# Substitutions in a nanobody against a Pseudomonadota toxin

The starting design was a 114-residue nanobody (VHH), modelled against a toxin from Pseudomonadota with all three complementarity-determining regions (CDRs) touching the target. Every structure and binding outcome described here was computed rather than measured.

Target sequence: MSTFRLTADAKNDLVEIRRYTLHQWGALQASTYLAELRSTFHLLAESPRLGRARPDVAPGVLSFPHGGHVVYYQTRESVLIVFAVLHKSMVPESHLTSRSPE

Starting design: QVQLVESGGGLVQAGGSLRLSCAASGSISGVWGMGWYRQAPGKQRELVAAIYIYGIIKYADSVKGRFTLSRDNAKNTVYLQMNSLKPEDTAVYYCNVEGPGDYWGQGTQVTVSS

Computed backbone of the complex, before any changes:
């Protein structure tokens, strides 16, 4: 199945990534990086096992690096659910404990 | 589009101190990360210290307690205070700014004599 969905929290993560990338690097670099992220979501939807298992976050959660960020996702009813996109320096336990894949 | 100028390297005896500076040509607020890497001859480049988006600071285990990273946003400059230097700290130190791509300085040599 090549379908993915972003949770509200993941959408907010992308808004923040766009905001600070746009501010420092300009519109072209921001739009290019976000387009590359979307391509990664499509890739993961087609091949969910590419990610690293993250039982430390929650059962069934995987992570996959993209540039300076890490994509956190889970499969639900054959749909890939992206619930976080965090900068690689961020500790997932501090930022993911209140998030639910929906 | 970001230019980085390192300074402060040199020769120092073991146990001594050096302070590295990295001045950026533009604003460093909003970068994804900024800091220092080092590369000794025949070794891979490794992270020394960096400050990331939202103020997260990371240090390599080998330098914790001895090196301190700081930032002056008004001067677009990052500093690395290196104390209790060891011969193992001998390397070329590179300033780095992280974004959608990476920007690197030319490097500054730090040599710690025993």
């Amino acid at each position: 199945m090549s379908t993915f969905r972003l949770t509200a929290d993941a959408k907010n993560d992308l808004v923040e990534i766009r905001r600070y990338t746009l501010h420092q690097w300009g519109a072209l670099q921001a739009s290019t990086y976000l387009a590359e992220l979307r391509s990664t979501f499509h890739l993961l939807a087609e091949s969910p096992r590419l990610g690293r298992a993250r039982p430390d976050v929650a059962p069934g959660v995987l992570s996959f690096p993209h540039g300076g960020h890490v994509v956190y996702y889970q499969t639900r009813e054959s749909v890939l659910i992206v619930f976080a996109v965090l900068h690689k320096s961020m500790v997932p336990e501090s930022h993911l404990t209140s998030r639910s894949p929906e | 589009q970001v230019q980085l100028v390192e300074s402060g390297g040199g020769l120092v005896q073991a146990g001594g101190s050096l302070r590295l500076s990295c001045a950026a040509s533009g604003s460093i607020s909003g970068v994804w990360g900024m800091g220092w890497y080092r590369q000794a001859p025949g070794k891979q480049r490794e992270l020394v210290a960096a400050i990331y988006i939202y103020g997260i600071i990371k240090y390599a285990d080998s330098v914790k307690g001895r090196f301190t990273l700081s930032r002056d946003n008004a001067k677009n400059t990052v500093y690395l205070q290196m104390n209790s230097l060891k011969p193992e700290d001998t390397a070329v130190y590179y300033c780095n700014v992280e974004g959608p791509g990476d920007y690197w300085g030319q490097g500054t040599q730090v040599t710690v004599s025993s």

Residues are numbered sequentially along each chain, not by an antibody scheme. The site combined a helical surface, bearing target Tyr20, Thr21, Gln24 and Trp25, with a strand and loop running from His87 to Met90. Binder Val2, Val31, Val97, Pro100 and Tyr103 gathered around target Trp25, while binder Trp32 lay against target Tyr20 and Thr21. CDR2 and Glu98 of CDR3 engaged the strand and loop.

All substitutions were in the binder. Each variant was compared with the reference, the best design so far, and was discarded unless it replaced that design.

## Trial 1: Val31→Thr + Glu98→Gln

Val31 in CDR1 rested against target Gln24 and Trp25, while Glu98 in CDR3 formed a hydrogen bond with target His87 and a salt bridge with Lys88. The predicted outcome was a large loss of affinity. No reliable pose emerged. Glutamine cannot form a salt bridge, and threonine adds polarity beside an aromatic ring, so either could have contributed.

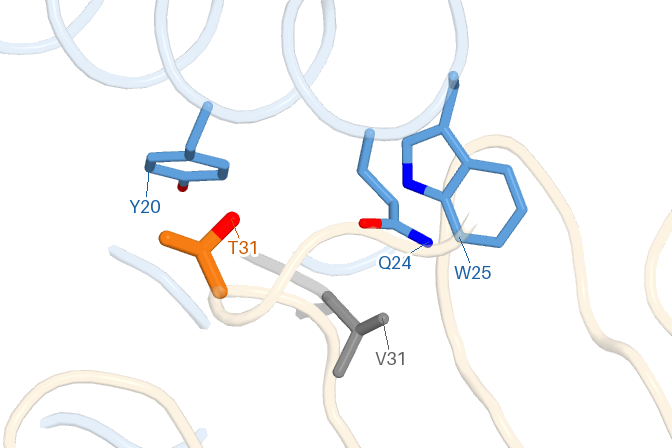
Val31→Thr laid onto the reference pose, with the old side chain in gray, the new one in orange, and target Tyr20, Gln24 and Trp25 in blue. Throughout, dashed lines are the polar contacts of just the one model drawn; the text goes by what most predictions agree on, which may be fewer bonds.

## Trial 2: Trp32→Glu + Glu98→Tyr

Trp32 in CDR1 contacted target Tyr20, Thr21, Tyr33, Gly68 and His69, hydrogen-bonding to Thr21; binder Glu98 engaged target His87 and Lys88. The computed verdict was a heavy loss. The variant could not be placed with confidence, plausibly because it had given up both a broad aromatic surface and a charge pair.

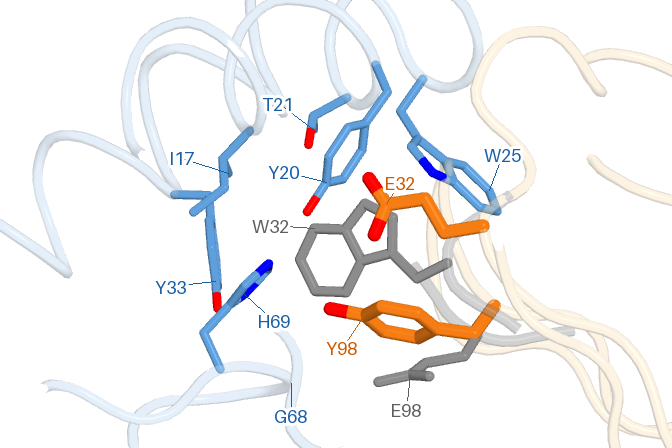
Trp32→Glu + Glu98→Tyr laid onto the reference pose, near target Tyr20, Thr21, Tyr33 and His69.

## Trial 3: Lys58→Arg + Pro100→Ala

Lys58 in CDR2 lay against target Ser89 and hydrogen-bonded to its backbone. Pro100 in CDR3 nestled against target Thr21, Trp25 and Gln29. Versus the reference, the variant was predicted to be much the weaker binder. Its position was unresolved. Arginine preserves the charge, whereas alanine removes a ring that both fills space and restrains the loop, making it the likelier cause.

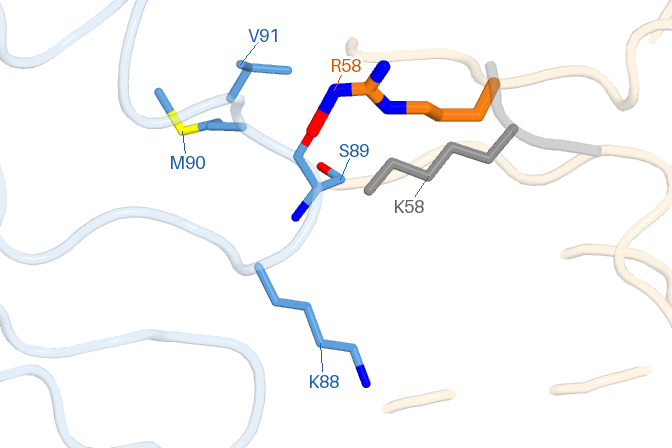
Lys58→Arg beside target Lys88, Ser89, Met90 and Val91.

## Trial 4: Gly30→His + Tyr103→Arg

Gly30 in CDR1 grazed target Tyr20 and Gln24, and Tyr103 in CDR3 leaned on target Trp25. These substitutions made the nanobody a far looser partner in the prediction. No dependable binding geometry was found. Histidine may have crowded a position suited to glycine, and arginine may have been a poor replacement for aromatic packing.

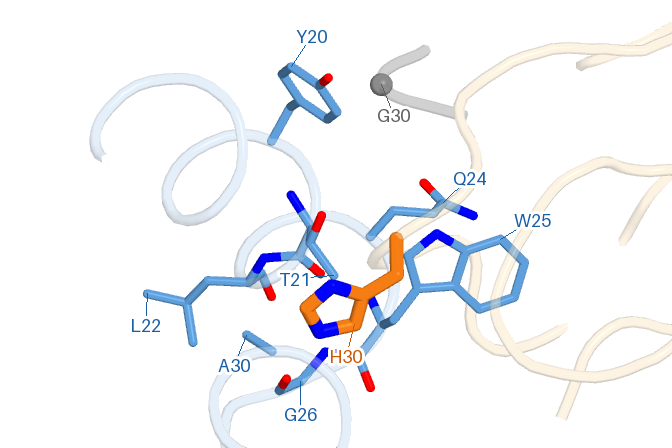
Gly30→His laid onto the reference pose, near target Tyr20, Gln24 and Trp25.

## Trial 5: Ser29→Glu + Tyr103→Asp

Ser29 in CDR1 made only glancing contact with target His23 and Gln24, while binder Tyr103 flanked target Trp25. Set against the reference, modelled binding was far inferior. The pose was uncertain. A short, charged aspartate would cover tryptophan poorly, although the glutamate may also have mattered.

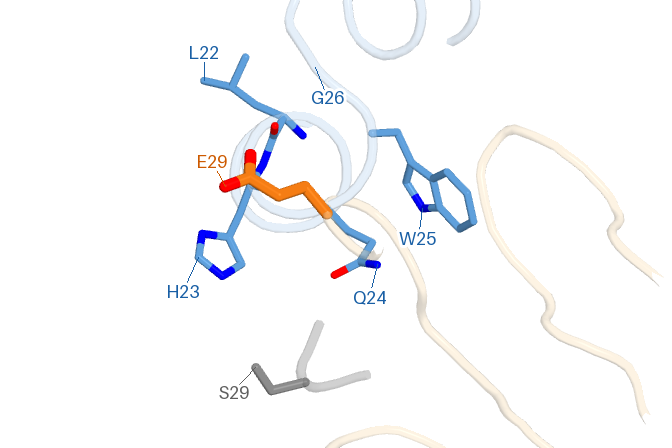
Ser29→Glu laid onto the reference pose, near target His23, Gln24 and Trp25.

## Trial 6: Ile53→Leu + Pro100→Val

Ile53 in CDR2 sat against target Tyr20 and His87, and binder Pro100 against target Thr21, Trp25 and Gln29. The prediction was a steep drop in affinity, with no convincing complex. Both substitutions preserved hydrophobic character, suggesting that side-chain shape or proline's backbone constraint was important.

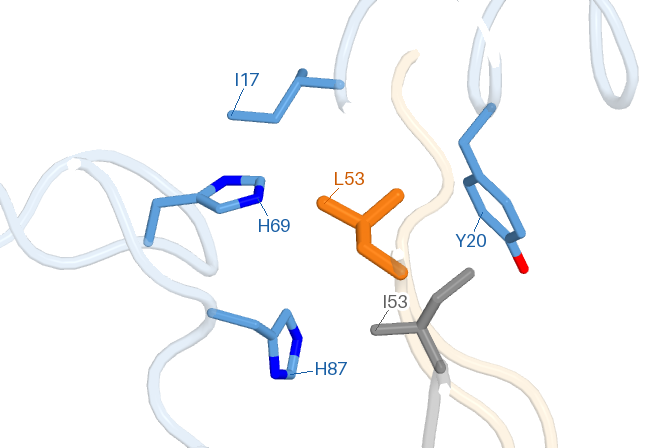
Ile53→Leu beside target Ile17, Tyr20, His69 and His87.

## Trial 7: Gly30→Gln + Trp32→Val

Within CDR1, Gly30 brushed target Tyr20 and Gln24, and Trp32 reached from the target's helical surface to Gly68 and His69. The computed verdict was a large loss. The nanobody had no well-defined placement. Valine lacks tryptophan's reach and its side-chain hydrogen-bond donor, and glutamine may separately have disturbed the loop.

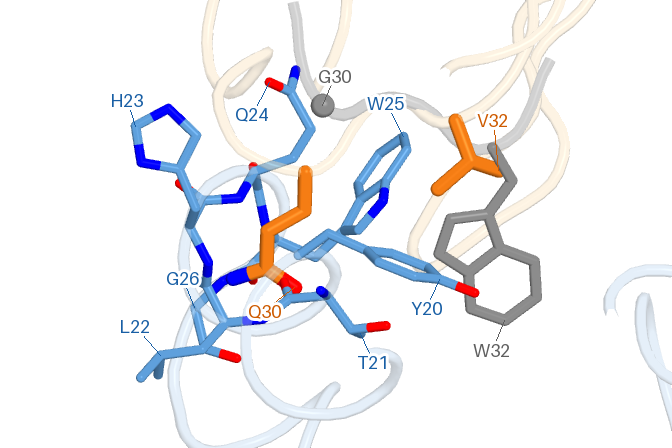
Gly30→Gln + Trp32→Val laid onto the reference pose, near target Tyr20, Thr21 and Gln24.

## Trial 8: Ser29→Thr + Ile53→Pro

Binder Ser29 lightly touched target His23 and Gln24, and binder Ile53 contacted target Tyr20 and His87. The variant was expected to bind far more weakly than the reference. No trustworthy pose was obtained. Proline removes a backbone amide hydrogen and may have distorted CDR2, but its effect was not separated from that of threonine.

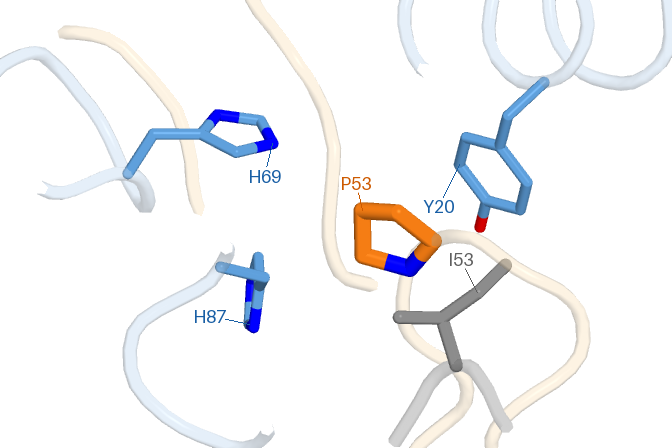
Ile53→Pro beside target Tyr20, His69 and His87.

## Trial 9: Tyr54→Trp + Pro100→Lys

Tyr54 in CDR2 lay on target Met90, and binder Pro100 met target Thri21, Trp25 and Gln29. In the model, the target found this variant a much looser partner. Their arrangement remained undetermined. A flexible, charged lysine probably suited the compact proline site poorly, and the larger tryptophan may also have been hard to accommodate.

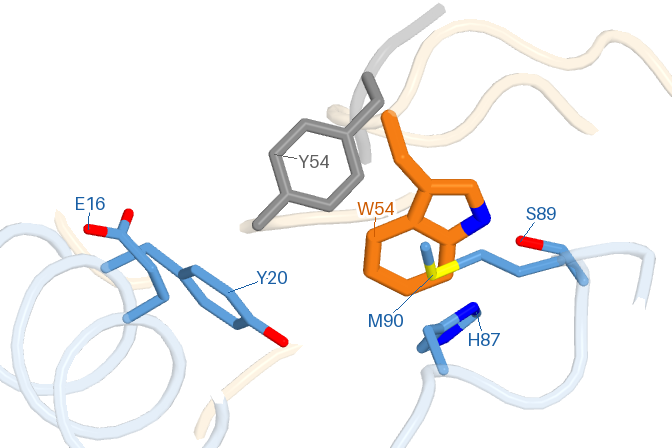
Tyr54→Trp laid onto the reference pose, near target Glu16, Tyr20 and Met90.

## Trial 10: Met34→Val + Asp102→Glu

Neither Met34 in CDR1 nor Asp102 in CDR3 touched the target consistently. The predicted outcome was a large gain of affinity, and this variant became the reference. Val34 still made no persistent contact, while Glu102 just reached target Lys88.

These contacts did not explain so large a gain. The longer glutamate may have brought its negative charge nearer the lysine, or valine may have altered the packing beneath the loops. Neither substitution was tested alone.

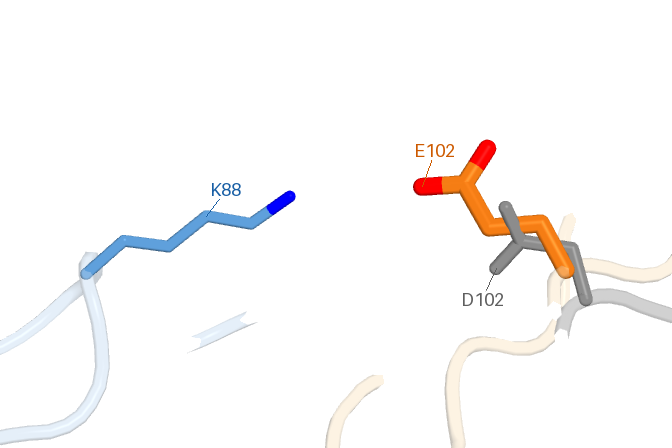
Asp102→Glu beside target Lys88.

## Trial 11: Pro100→Asp + Tyr103→Gln

In the new reference, binder Pro100 and Tyr103 both contacted target Trp25, with the proline also meeting Thr21 and Gln29. The computed verdict was a severe loss. The nanobody adopted a different pose, in which Asp100 formed a backbone-to-backbone hydrogen bond with target Phe4 and Gln103 had no lasting contact. Replacing both rings with polar groups probably undermined the packing around Trp25.

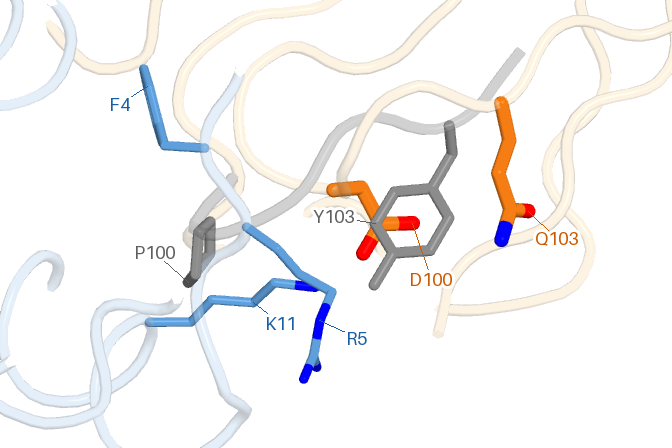
Pro100→Asp + Tyr103→Gln, with the reference binder laid onto the variant's pose, near target Phe4, Arg5 and Lys11.

## Trial 12: Gly30→Ala + Pro100→Val

In this reference, the backbone of binder Gly30 hydrogen-bonded to target Gln24, and binder Pro100 still met target Thr21, Trp25 and Gln29. The variant was predicted to be by far the weaker binder. It could not be positioned reliably. Even small nonpolar replacements can change the backbone conformations available at glycine and proline, so either loop may have lost its fit.

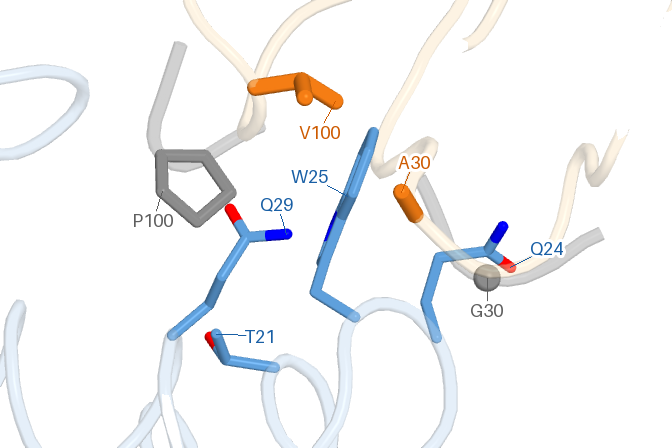
Gly30→Ala + Pro100→Val laid onto the reference pose, near target Thr21, Gln24, Trp25 and Gln29.

## Trial 13: Tyr52→Ser + Ile53→Phe

In CDR2, Tyr52 covered target His87 and Ser89, and Ile53 touched target Tyr20 and His87. Together, the substitutions yielded a much looser predicted partner, with no clear pose. Serine may have left a gap over His87, while phenylalanine may have crowded the neighbouring space.

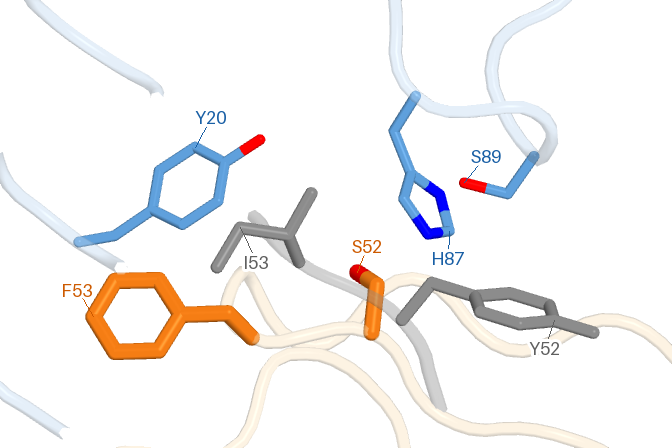
Tyr52→Ser + Ile53→Phe laid onto the reference pose, near target Tyr20, His87 and Ser89.

## Trial 14: Ile53→Leu + Lys58→Arg

Binder Ile53 contacted target Tyr20 and His87, while binder Lys58 rested on target Ser89 and hydrogen-bonded to its backbone. Set against the reference, modelled binding was superior, and both substitutions were carried forward. Leu53 kept the same partners, and Arg58 retained the hydrogen bond but no longer packed against Ser89.

No new contact accounted for the gain, which may reflect a subtly better fit. Each substitution had appeared in a large predicted loss alongside a Pro100 replacement (trials 3 and 6). This pointed to removal of the proline as the cause, although those variants also lacked Val34 and Glu102.

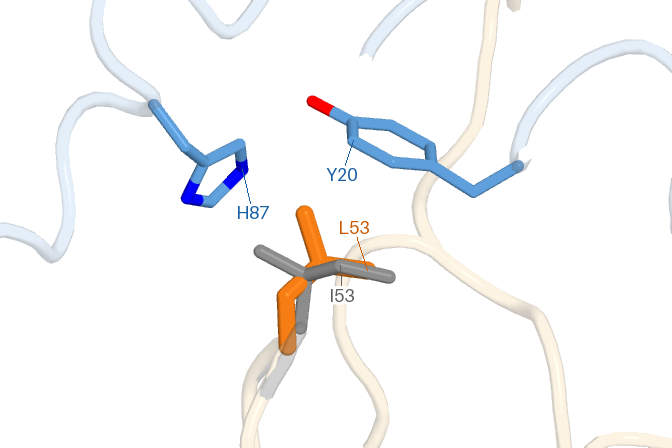
Ile53→Leu beside target Tyr20 and His87.

## Trial 15: Val97→Lys + Glu98→Val

In CDR3, Val97 abutted target Trp25, and Glu98 paired with target His87 and Lys88. The prediction was a large loss of affinity relative to the updated reference. No credible pose resulted. The pair probably mismatched both surfaces, placing a charge at a hydrophobic contact and a nonpolar group at the salt bridge.

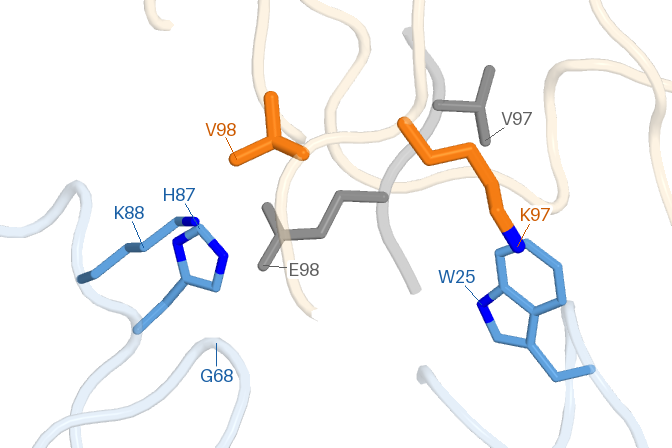
Val97→Lys + Glu98→Val laid onto the reference pose, near target Trp25, His87 and Lys88.

## Trial 16: Gly30→Ser + Gly99→Ser

Binder Gly30 hydrogen-bonded through its backbone to target Gln24, and Gly99 in CDR3 skimmed target Trp25. The computed verdict was a major loss. The binding mode was left uncertain. Either position may need glycine's small size or its access to unusual backbone angles.

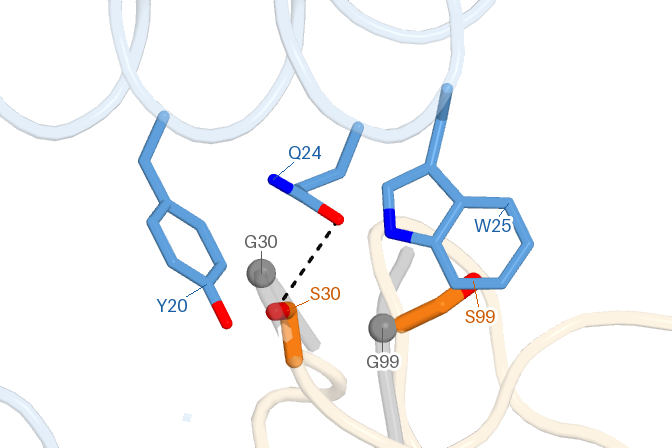
Gly30→Ser + Gly99→Ser beside target Tyr20, Gln24 and Trp25.

## The final design

The best design was the trial 14 variant, carrying Met34→Val + Ile53→Leu + Lys58→Arg + Asp102→Glu.

Final sequence: QVQLVESGGGLVQAGGSLRLSCAASGSISGVWGVGWYRQAPGKQRELVAAIYLYGIIRYADSVKGRFTLSRDNAKNTVYLQMNSLKPEDTAVYYCNVEGPGEYWGQGTQVTVSS

It was predicted to bind far better than the start, although its interface was modelled with only moderate confidence. Nearly all the original contacts remained. In addition, the backbone of binder Gly30 hydrogen-bonded to target Gln24, and binder Tyr54 lay against target Glu16 and hydrogen-bonded to it.

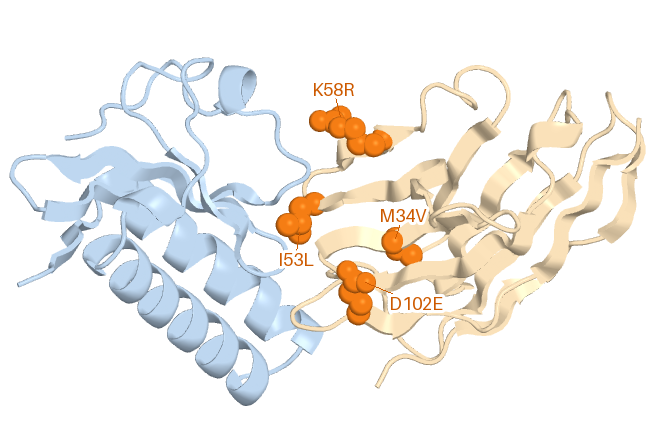
The final complex, with the target in pale blue, the binder in pale orange, and side chains that differ from the start as orange spheres.

## What this target wants from a binder

On the helical surface, the predictions favored nonpolar and aromatic packing around target Trp25, supplied by binder Val2, Val31, Val97, Pro100 and Tyr103. They also favored a large aromatic residue, binder Trp32, spanning target Tyr20, Thr21 and His69.

Along the strand and loop, they favored an acid at binder position 98 facing target His87 and Lys88, tyrosines at 52 and 54, aliphatic side chains at 53 and 56, and a long hydrogen-bond donor at 58 for the backbone of target Ser89. Predicted gains came from conservative pairs, the larger at positions 34 and 102, outside the main contacts.

The predictions disfavored variants that replaced binder Pro100, Gly30 or Gly99, shrank Trp32 or Tyr52, removed the charge of Glu98, put proline or phenylalanine at 53, or brought polar side chains against target Trp25. Because substitutions always came in pairs, each of these preferences remains an inference.